# A nanobody against an Anaerolineae acylphosphatase

The surface covered by this nanobody consists of a strand near the target's C-terminus and part of a neighbouring helix. The target is an acylphosphatase from Anaerolineae, possibly a single domain of the protein.

Target sequence: MAARSRSRQGGRSCFRAVVHGHVQGVNFRYYTCVKARTLDLVGYVRNLSRGRVEVVAQGQERSLQRLLSWLHAGPPWAHVSHVDVCWRSPEGEYQHFGVRY

Starting nanobody: QVQLQESGGGLVQPGGSLRLSCAASGSISNLLYMGWYRQAPGKQREQVATIYSGGSTYYADSVKGRFTISRDNAKNTVYLQMNSLKPEDTAVYYCNAYYKLSPDFYRFSWGQGTQVTVSS

Structure prediction before any mutation:
Amino acid sequence: MAARSRSRQGGRSCFRAVVHGHVQGVNFRYYTCVKARTLDLVGYVRNLSRGRVEVVAQGQERSLQRLLSWLHAGPPWAHVSHVDVCWRSPEGEYQHFGVRY
Amino acid sequence: QVQLQESGGGLVQPGGSLRLSCAASGSISNLLYMGWYRQAPGKQREQVATIYSGGSTYYADSVKGRFTISRDNAKNTVYLQMNSLKPEDTAVYYCNAYYKLSPDFYRFSWGQGTQVTVSS
Repeated sequence: MAARSRSRQGGRSCFRAVVHGHVQGVNFRYYTCVKARTLDLVGYVRNLSRGRVEVVAQGQERSLQRLLSWLHAGPPWAHVSHVDVCWRSPEGEYQHFGVRY
Repeated sequence: QVQLQESGGGLVQPGGSLRLSCAASGSISNLLYMGWYRQAPGKQREQVATIYSGGSTYYADSVKGRFTISRDNAKNTVYLQMNSLKPEDTAVYYCNAYYKLSPDFYRFSWGQGTQVTVSS
């Protein structure tokens, strides 16, 4: 059961997550793209300052909860300390999931 | 911000039992769920059990029937009762919480972990 559902148009949701910890230099962005695409999500992942990673993902609520759960642990060699999440309305800008620079 | 403190880990023989506790403190009025993950050496951290604010639960297939998660709302504490322990349950067990910080803003946080070792 998902913790919270936010639906606007078409039953879709969006979140922005900021992943903290030792999360750069461990292929975090690559594995995030793989996981998100497997879940049929759109959006992006990018590195931020202070060693953080940003993920914006949009799609079905169940798939978003699965991606968020994966982000808590991250790929091998990553050490995630916490993840800040903001749920928001679908943006309508994305056609795929990729790395943003 | 929510702080999590695990306790109850230790060394136990196969077939034995342990009960883990995780006390949540701080800005706890908007906890959405709490749960347990575990990480064995050289492996990825995996979800074990979760209890949602409405009382529903989730269990990984590897622990169903052996582990039970429960919550004491008065103490803001979740428990993981681990029965019929096996060597493959050996891991550091991490409490986690998902909670609301403000409208539309949420956080997922880990505790520091407690070691569970199952061996003769």

All structures and effects on binding described here came from a predictive model, and none from the bench. Residues are numbered sequentially along each chain, without an antibody numbering scheme. Every swap was made in the nanobody, and each variant was compared with the baseline, the best design up to that point. The starting design had no reliable modelled position on the target.

## Tyr52Glu + Asp104Glu + Phe105Ser + Phe108Tyr

These swaps altered one residue in CDR2 and three in CDR3, none with dependable contacts. The result was a predicted loss. The variant also lacked a reliable position, leaving the cause unclear.

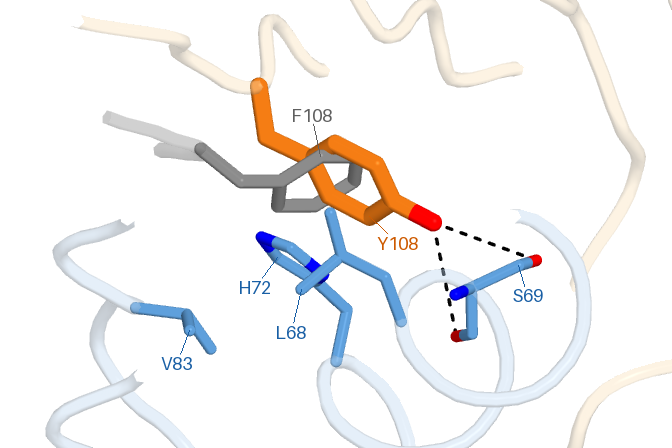
Phe108Tyr near target Leu68, Ser69, His72 and Val83, with the old side chain gray, the new one orange and target residues blue. In every panel, a dashed line is a polar contact in that particular model; some don't hold up in repeat predictions, and the text doesn't count them.

## Tyr33Trp + Tyr98His + Arg107Asn + Phe108Asp

A CDR1 ring was enlarged, while CDR3 exchanged a positive charge for a negative one and two rings for more polar groups. The old residues had no established partners. The combination was predicted to be damaging, and its placement stayed uncertain.

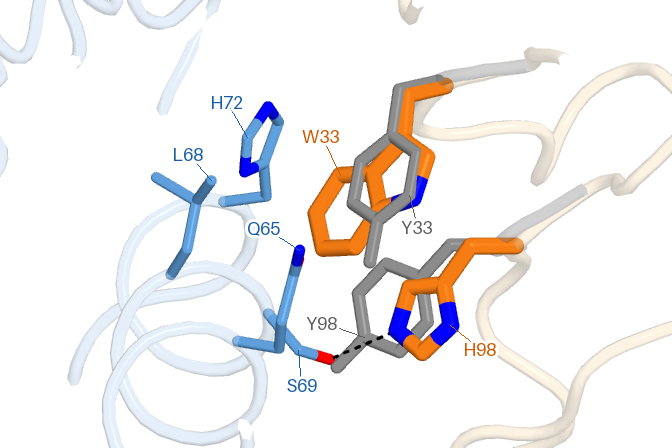
Tyr33Trp and Tyr98His near target Gln65, Leu68, Ser69 and His72, with the old binder overlaid on the new pose.

## Leu32Lys + Tyr98Phe + Phe105Leu

Here CDR1 gained a charge, and CDR3 lost a hydroxyl and a ring, all at positions without known contacts. By the model, this variant was less likely to bind. No trustworthy interface emerged to explain why.

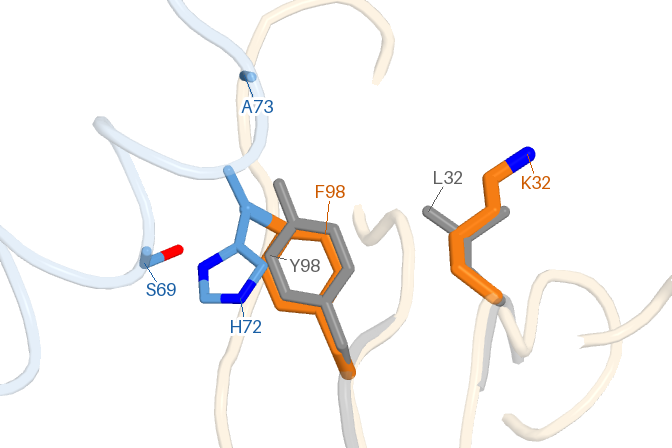
Tyr98Phe and Leu32Lys near target Ser69, His72 and Ala73, with the old binder overlaid on the new pose.

## Tyr98Phe

This swap removed only the hydroxyl of Tyr98, whose partners were undefined. It was predicted to diminish binding. The hydroxyl may have been useful, but neither design was placed firmly enough to show how.

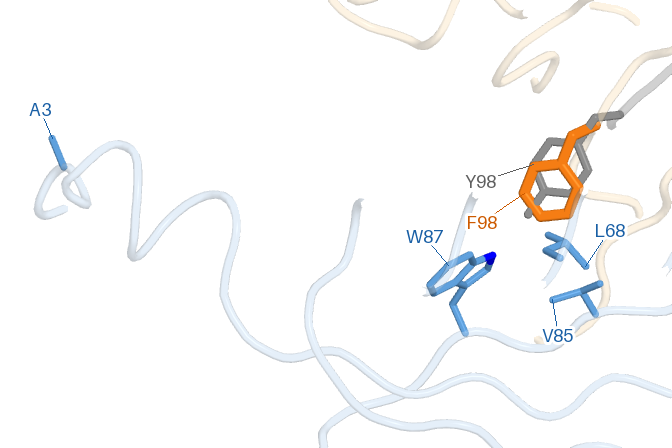
Tyr98Phe beside target Ala3, Leu68, Val85 and Trp87.

## Tyr106Asn + Phe108Ile

Two CDR3 aromatics, neither with assignable contacts, gave way to smaller side chains. A predicted loss followed, again without a dependable structure to interpret.

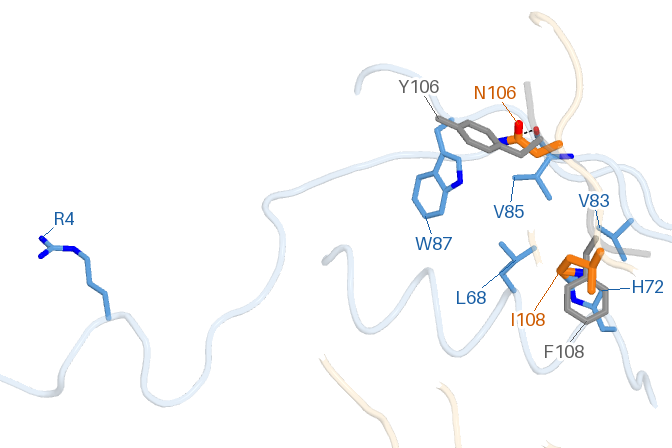
Phe108Ile and Tyr106Asn with target Leu68, His72, Val83, Val85 and Trp87.

## Tyr33Leu + Tyr98Leu + Asp104Glu

Two tyrosines became leucines and the acid at 104 grew longer; none had reliable contacts. The model judged binding less likely. The nanobody's position remained unresolved, and the starting design stayed the baseline.

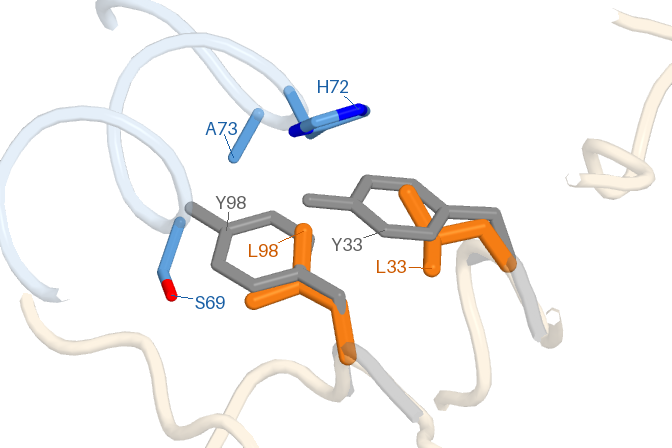
Tyr98Leu and Tyr33Leu near target Ser69, His72 and Ala73, with the old binder overlaid on the new pose.

## Asn30Gly + Tyr58Asn + Asp104Gly

Each CDR received one swap, at a residue with no defined partner. Together they gave a predicted gain and became the baseline.

An interface could now be read: Gly104 formed a backbone-to-backbone hydrogen bond with target Trp87, while Gly30 and Asn58 made no steady contact. Removing the acid or adding flexibility may have helped CDR3 lie along the strand, though no swap was tested alone.

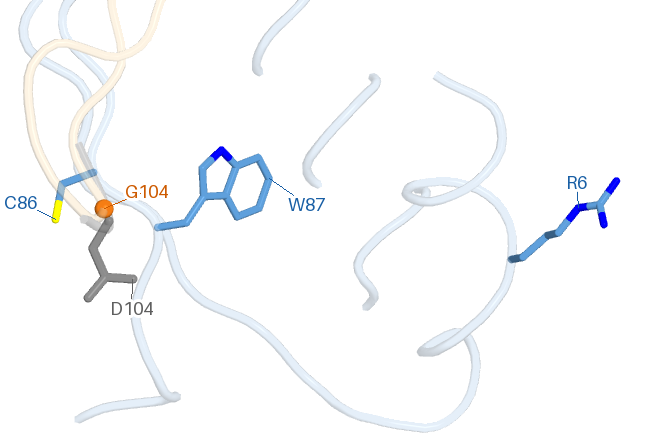
Asp104Gly beside target Arg6, Cys86 and Trp87.

## Tyr52Glu

In CDR2, Tyr52 only grazed target Met1. Replacing it with glutamate was predicted to boost binding greatly, and the swap was carried forward.

Glu52 had no steady partner, so contacts did not explain the gain. The same swap had been part of an earlier losing combination, a reminder that a group's outcome cannot be assigned to each member.

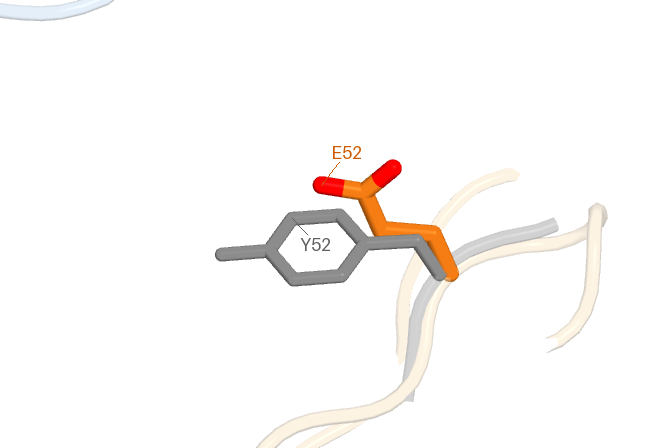
Tyr52Glu, with the old binder overlaid on the new pose and no target residue close enough to draw.

## Ile28Thr + Leu32Gly + Phe105Ser

Ile28 and Leu32 in CDR1 made no lasting target contact, whereas Phe105 in CDR3 rested against target Cys86. Trimming all three brought a large predicted loss.

Ser105 only brushed target Val85 and Cys86, and the new CDR1 residues stayed out of contact. Lost packing could have contributed, but so could a change in CDR1's shape.

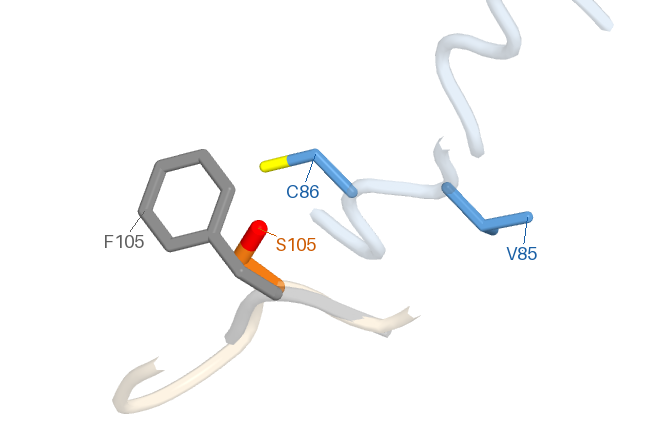
Phe105Ser beside target Val85 and Cys86.

## Leu31Ile + Tyr33Ser + Tyr99Gln + Ser102Gly

None of these residues, two in CDR1 and two in CDR3, touched the target consistently. The set was predicted to be advantageous and joined the baseline.

The replacements made no steady contacts either, but others shifted. Nanobody Tyr106 gained packing against target Val85, and Trp110 against target Val80, while Tyr98 lost its packing on target Leu68 and its hydrogen bond to target Trp87. The benefit was probably indirect, through the way CDR3 sat on the strand.

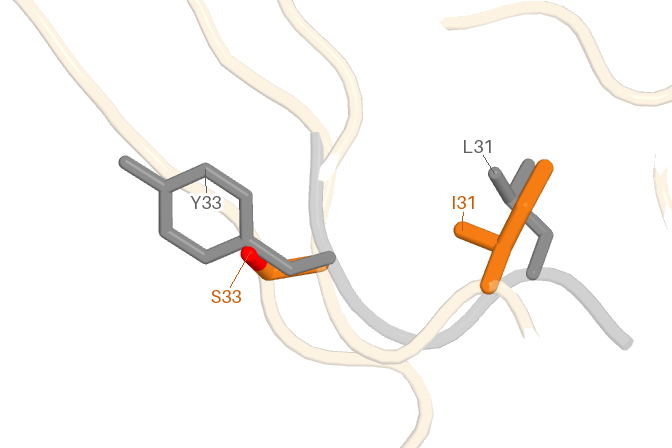
Tyr33Ser and Leu31Ile, with the old binder overlaid on the new pose and no target residue close enough to draw.

## Tyr106Pro

Tyr106 hydrogen-bonded backbone to backbone with target Val85, and packed against Val85 and Trp87. Proline here was predicted to be severely damaging.

The nanobody no longer had a reliable position. Proline lacks a backbone NH and fits poorly into paired strands, so it probably disrupted the pairing as well as removing the aromatic packing.

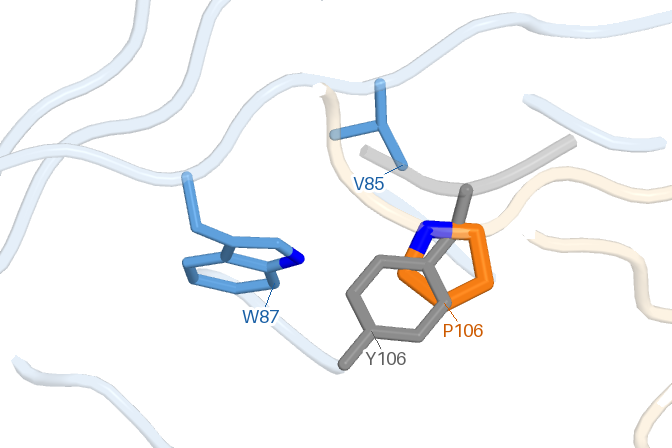
Tyr106Pro near target Val85 and Trp87, with the variant overlaid on the earlier design's pose.

## Gly104Asn + Phe105Thr

Gly104 supplied a backbone hydrogen bond to target Trp87, and Phe105 lay against target Cys86. With both replaced, the nanobody was more likely to bind, by the model, and this became the baseline.

Asn104 kept the bond and added packing on Trp87, while Thr105 only skimmed Val85 and Cys86. The added packing, or threonine's preference for strands, may account for the gain. Evidently the model did not require a ring at 105.

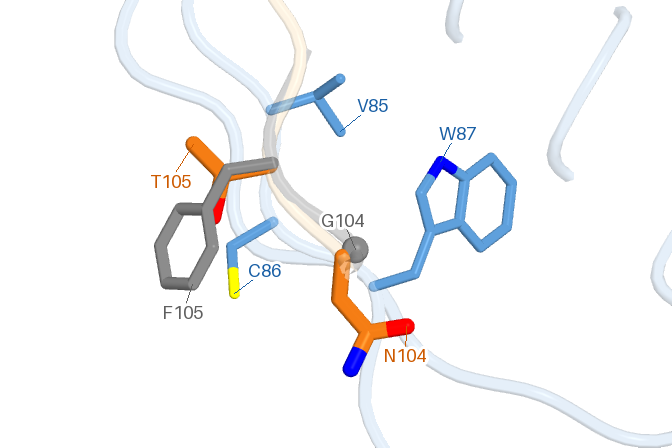
Gly104Asn and Phe105Thr beside target Val85, Cys86 and Trp87.

## Leu101Arg + Arg107Gln + Phe108Glu

Leu101 lightly touched target Asp84. Arg107 formed a salt bridge with that aspartate and packed on target His82, while Phe108 packed on target His72 and paired its backbone with target Val83. The three swaps produced a large predicted loss.

The nanobody bound differently in the model: Gln107 and Glu108 both hydrogen-bonded to the backbone of target Trp87, Gln107 also packed against it, and Arg101 had no steady partner. Losing the salt bridge and the ring together plausibly undid the earlier alignment.

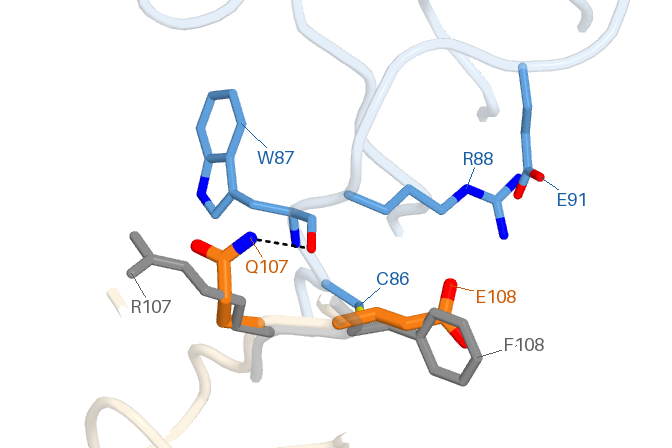
Phe108Glu and Arg107Gln near target Cys86, Trp87, Arg88 and Glu91, with the old binder overlaid on the new pose.

## Asn104Gly + Phe108Leu

Asn104 bonded to and packed on target Trp87; Phe108 engaged target His72 and Val83. This pair of swaps was predicted to diminish binding sharply.

No dependable placement remained. Since glycine at 104 had supported an interface earlier, Leu108 is the likelier culprit, although it was not isolated.

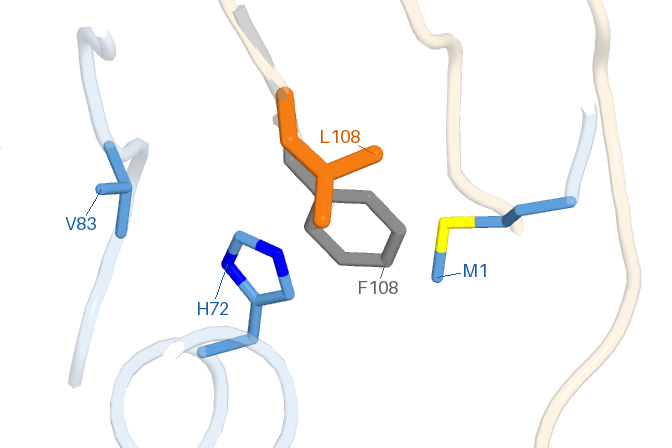
Phe108Leu with target Met1, His72 and Val83.

## Arg107Lys + Phe108Leu + Ser109Asn

Arg107 held target His82 and Asp84, Phe108 met His72 and Val83, and Ser109 grazed Ser81 and His82. These chemically conservative swaps made binding far less likely, by the model.

The nanobody shifted. Lys107 merely brushed target His72, Leu108 packed on His72 and Ala73, and Asn109 had no steady contact. Keeping charge and hydrophobicity was not enough, suggesting that side-chain shape mattered too.

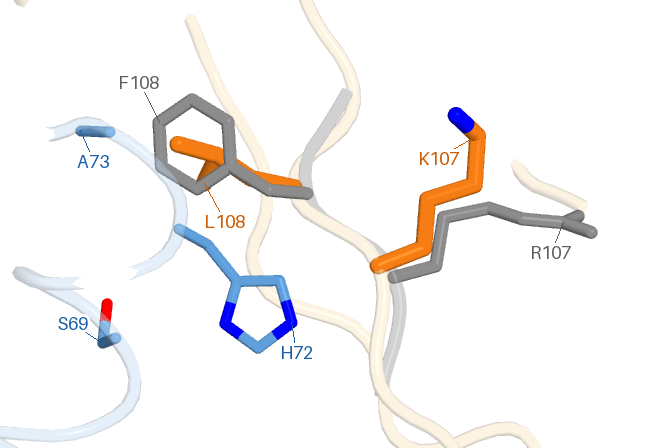
Phe108Leu and Arg107Lys near target Ser69, His72 and Ala73, with the old binder overlaid on the new pose.

## Asn104Arg + Tyr106His + Arg107Asn + Phe108Trp

Between them, the old residues made backbone bonds to target Trp87, Val85 and Val83, the salt bridge to Asp84, and packing against His72 and His82, among others. Changing all four was predicted to be highly damaging.

The model could not place the variant reliably. Too many contacts were probably disturbed at once, and no individual swap can be blamed.

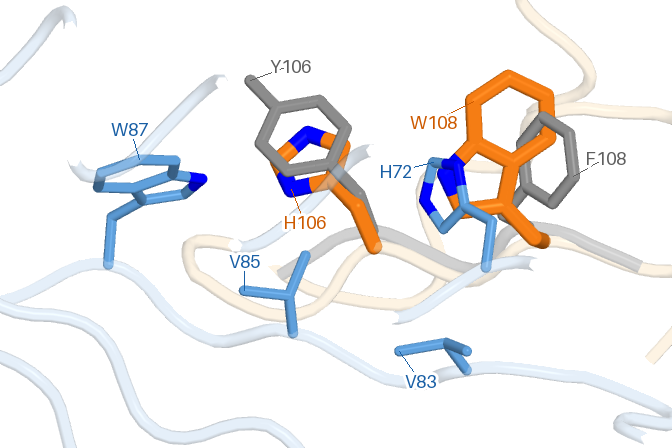
Phe108Trp and Tyr106His near target His72, Val83, Val85 and Trp87, with the variant overlaid on the earlier design's pose.

## Phe108Met

Phe108, packed on target His72 and backbone-bonded to Val83, was exchanged for a flexible hydrophobic chain. The predicted loss was large.

Met108 retained both contacts, and Arg107 gained packing on target Asp84. However, nanobody Trp110 lost its hydrogen bond to the His72 backbone and its packing on Val80. The rigid phenyl ring may therefore help hold Trp110 in place.

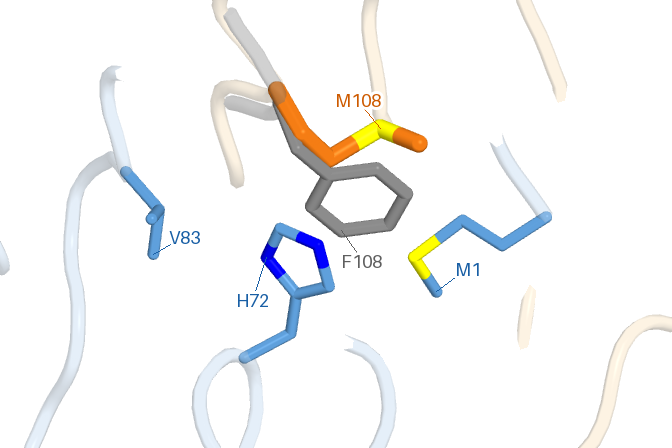
Phe108Met with target Met1, His72 and Val83.

## The final design and what the target favors

The best design was the baseline reached with Gly104Asn + Phe105Thr. It also carried Asn30Gly, Leu31Ile, Tyr33Ser, Tyr52Glu, Tyr58Asn, Tyr99Gln and Ser102Gly. It had a confidently modelled interface and a large predicted gain over the start.

Final nanobody: QVQLQESGGGLVQPGGSLRLSCAASGSISGILSMGWYRQAPGKQREQVATIESGGSTNYADSVKGRFTISRDNAKNTVYLQMNSLKPEDTAVYYCNAYQKLGPNTYRFSWGQGTQVTVSS

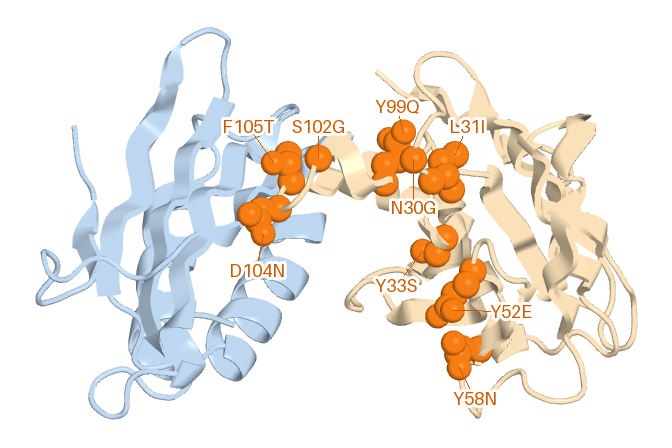
The final complex, with the target pale blue, the binder pale orange and side chains that differ from the start as orange spheres.

The predictions favor a binder that pairs its backbone with the target's strand: nanobody residues 104, 106, 108 and 110 bonded to target Trp87, Val85, Val83 and Ser81, respectively.

Along that segment, they favor asparagine or glycine at 104, tyrosine at 106 over target Val85 and Trp87, and arginine at 107 for His82 and Asp84. Phenylalanine at 108 and framework Trp110 supplied the rings against target His72, with Trp110 also covering Val80. Framework Gln1 added packing on His82. Position 105 accepted threonine, and glutamate was preferred to tyrosine at 52 for reasons the contacts did not reveal.

The predictions argue against proline within the paired segment, against combinations that give up the Arg107 salt bridge, and against replacing Phe108, even with another hydrophobic residue.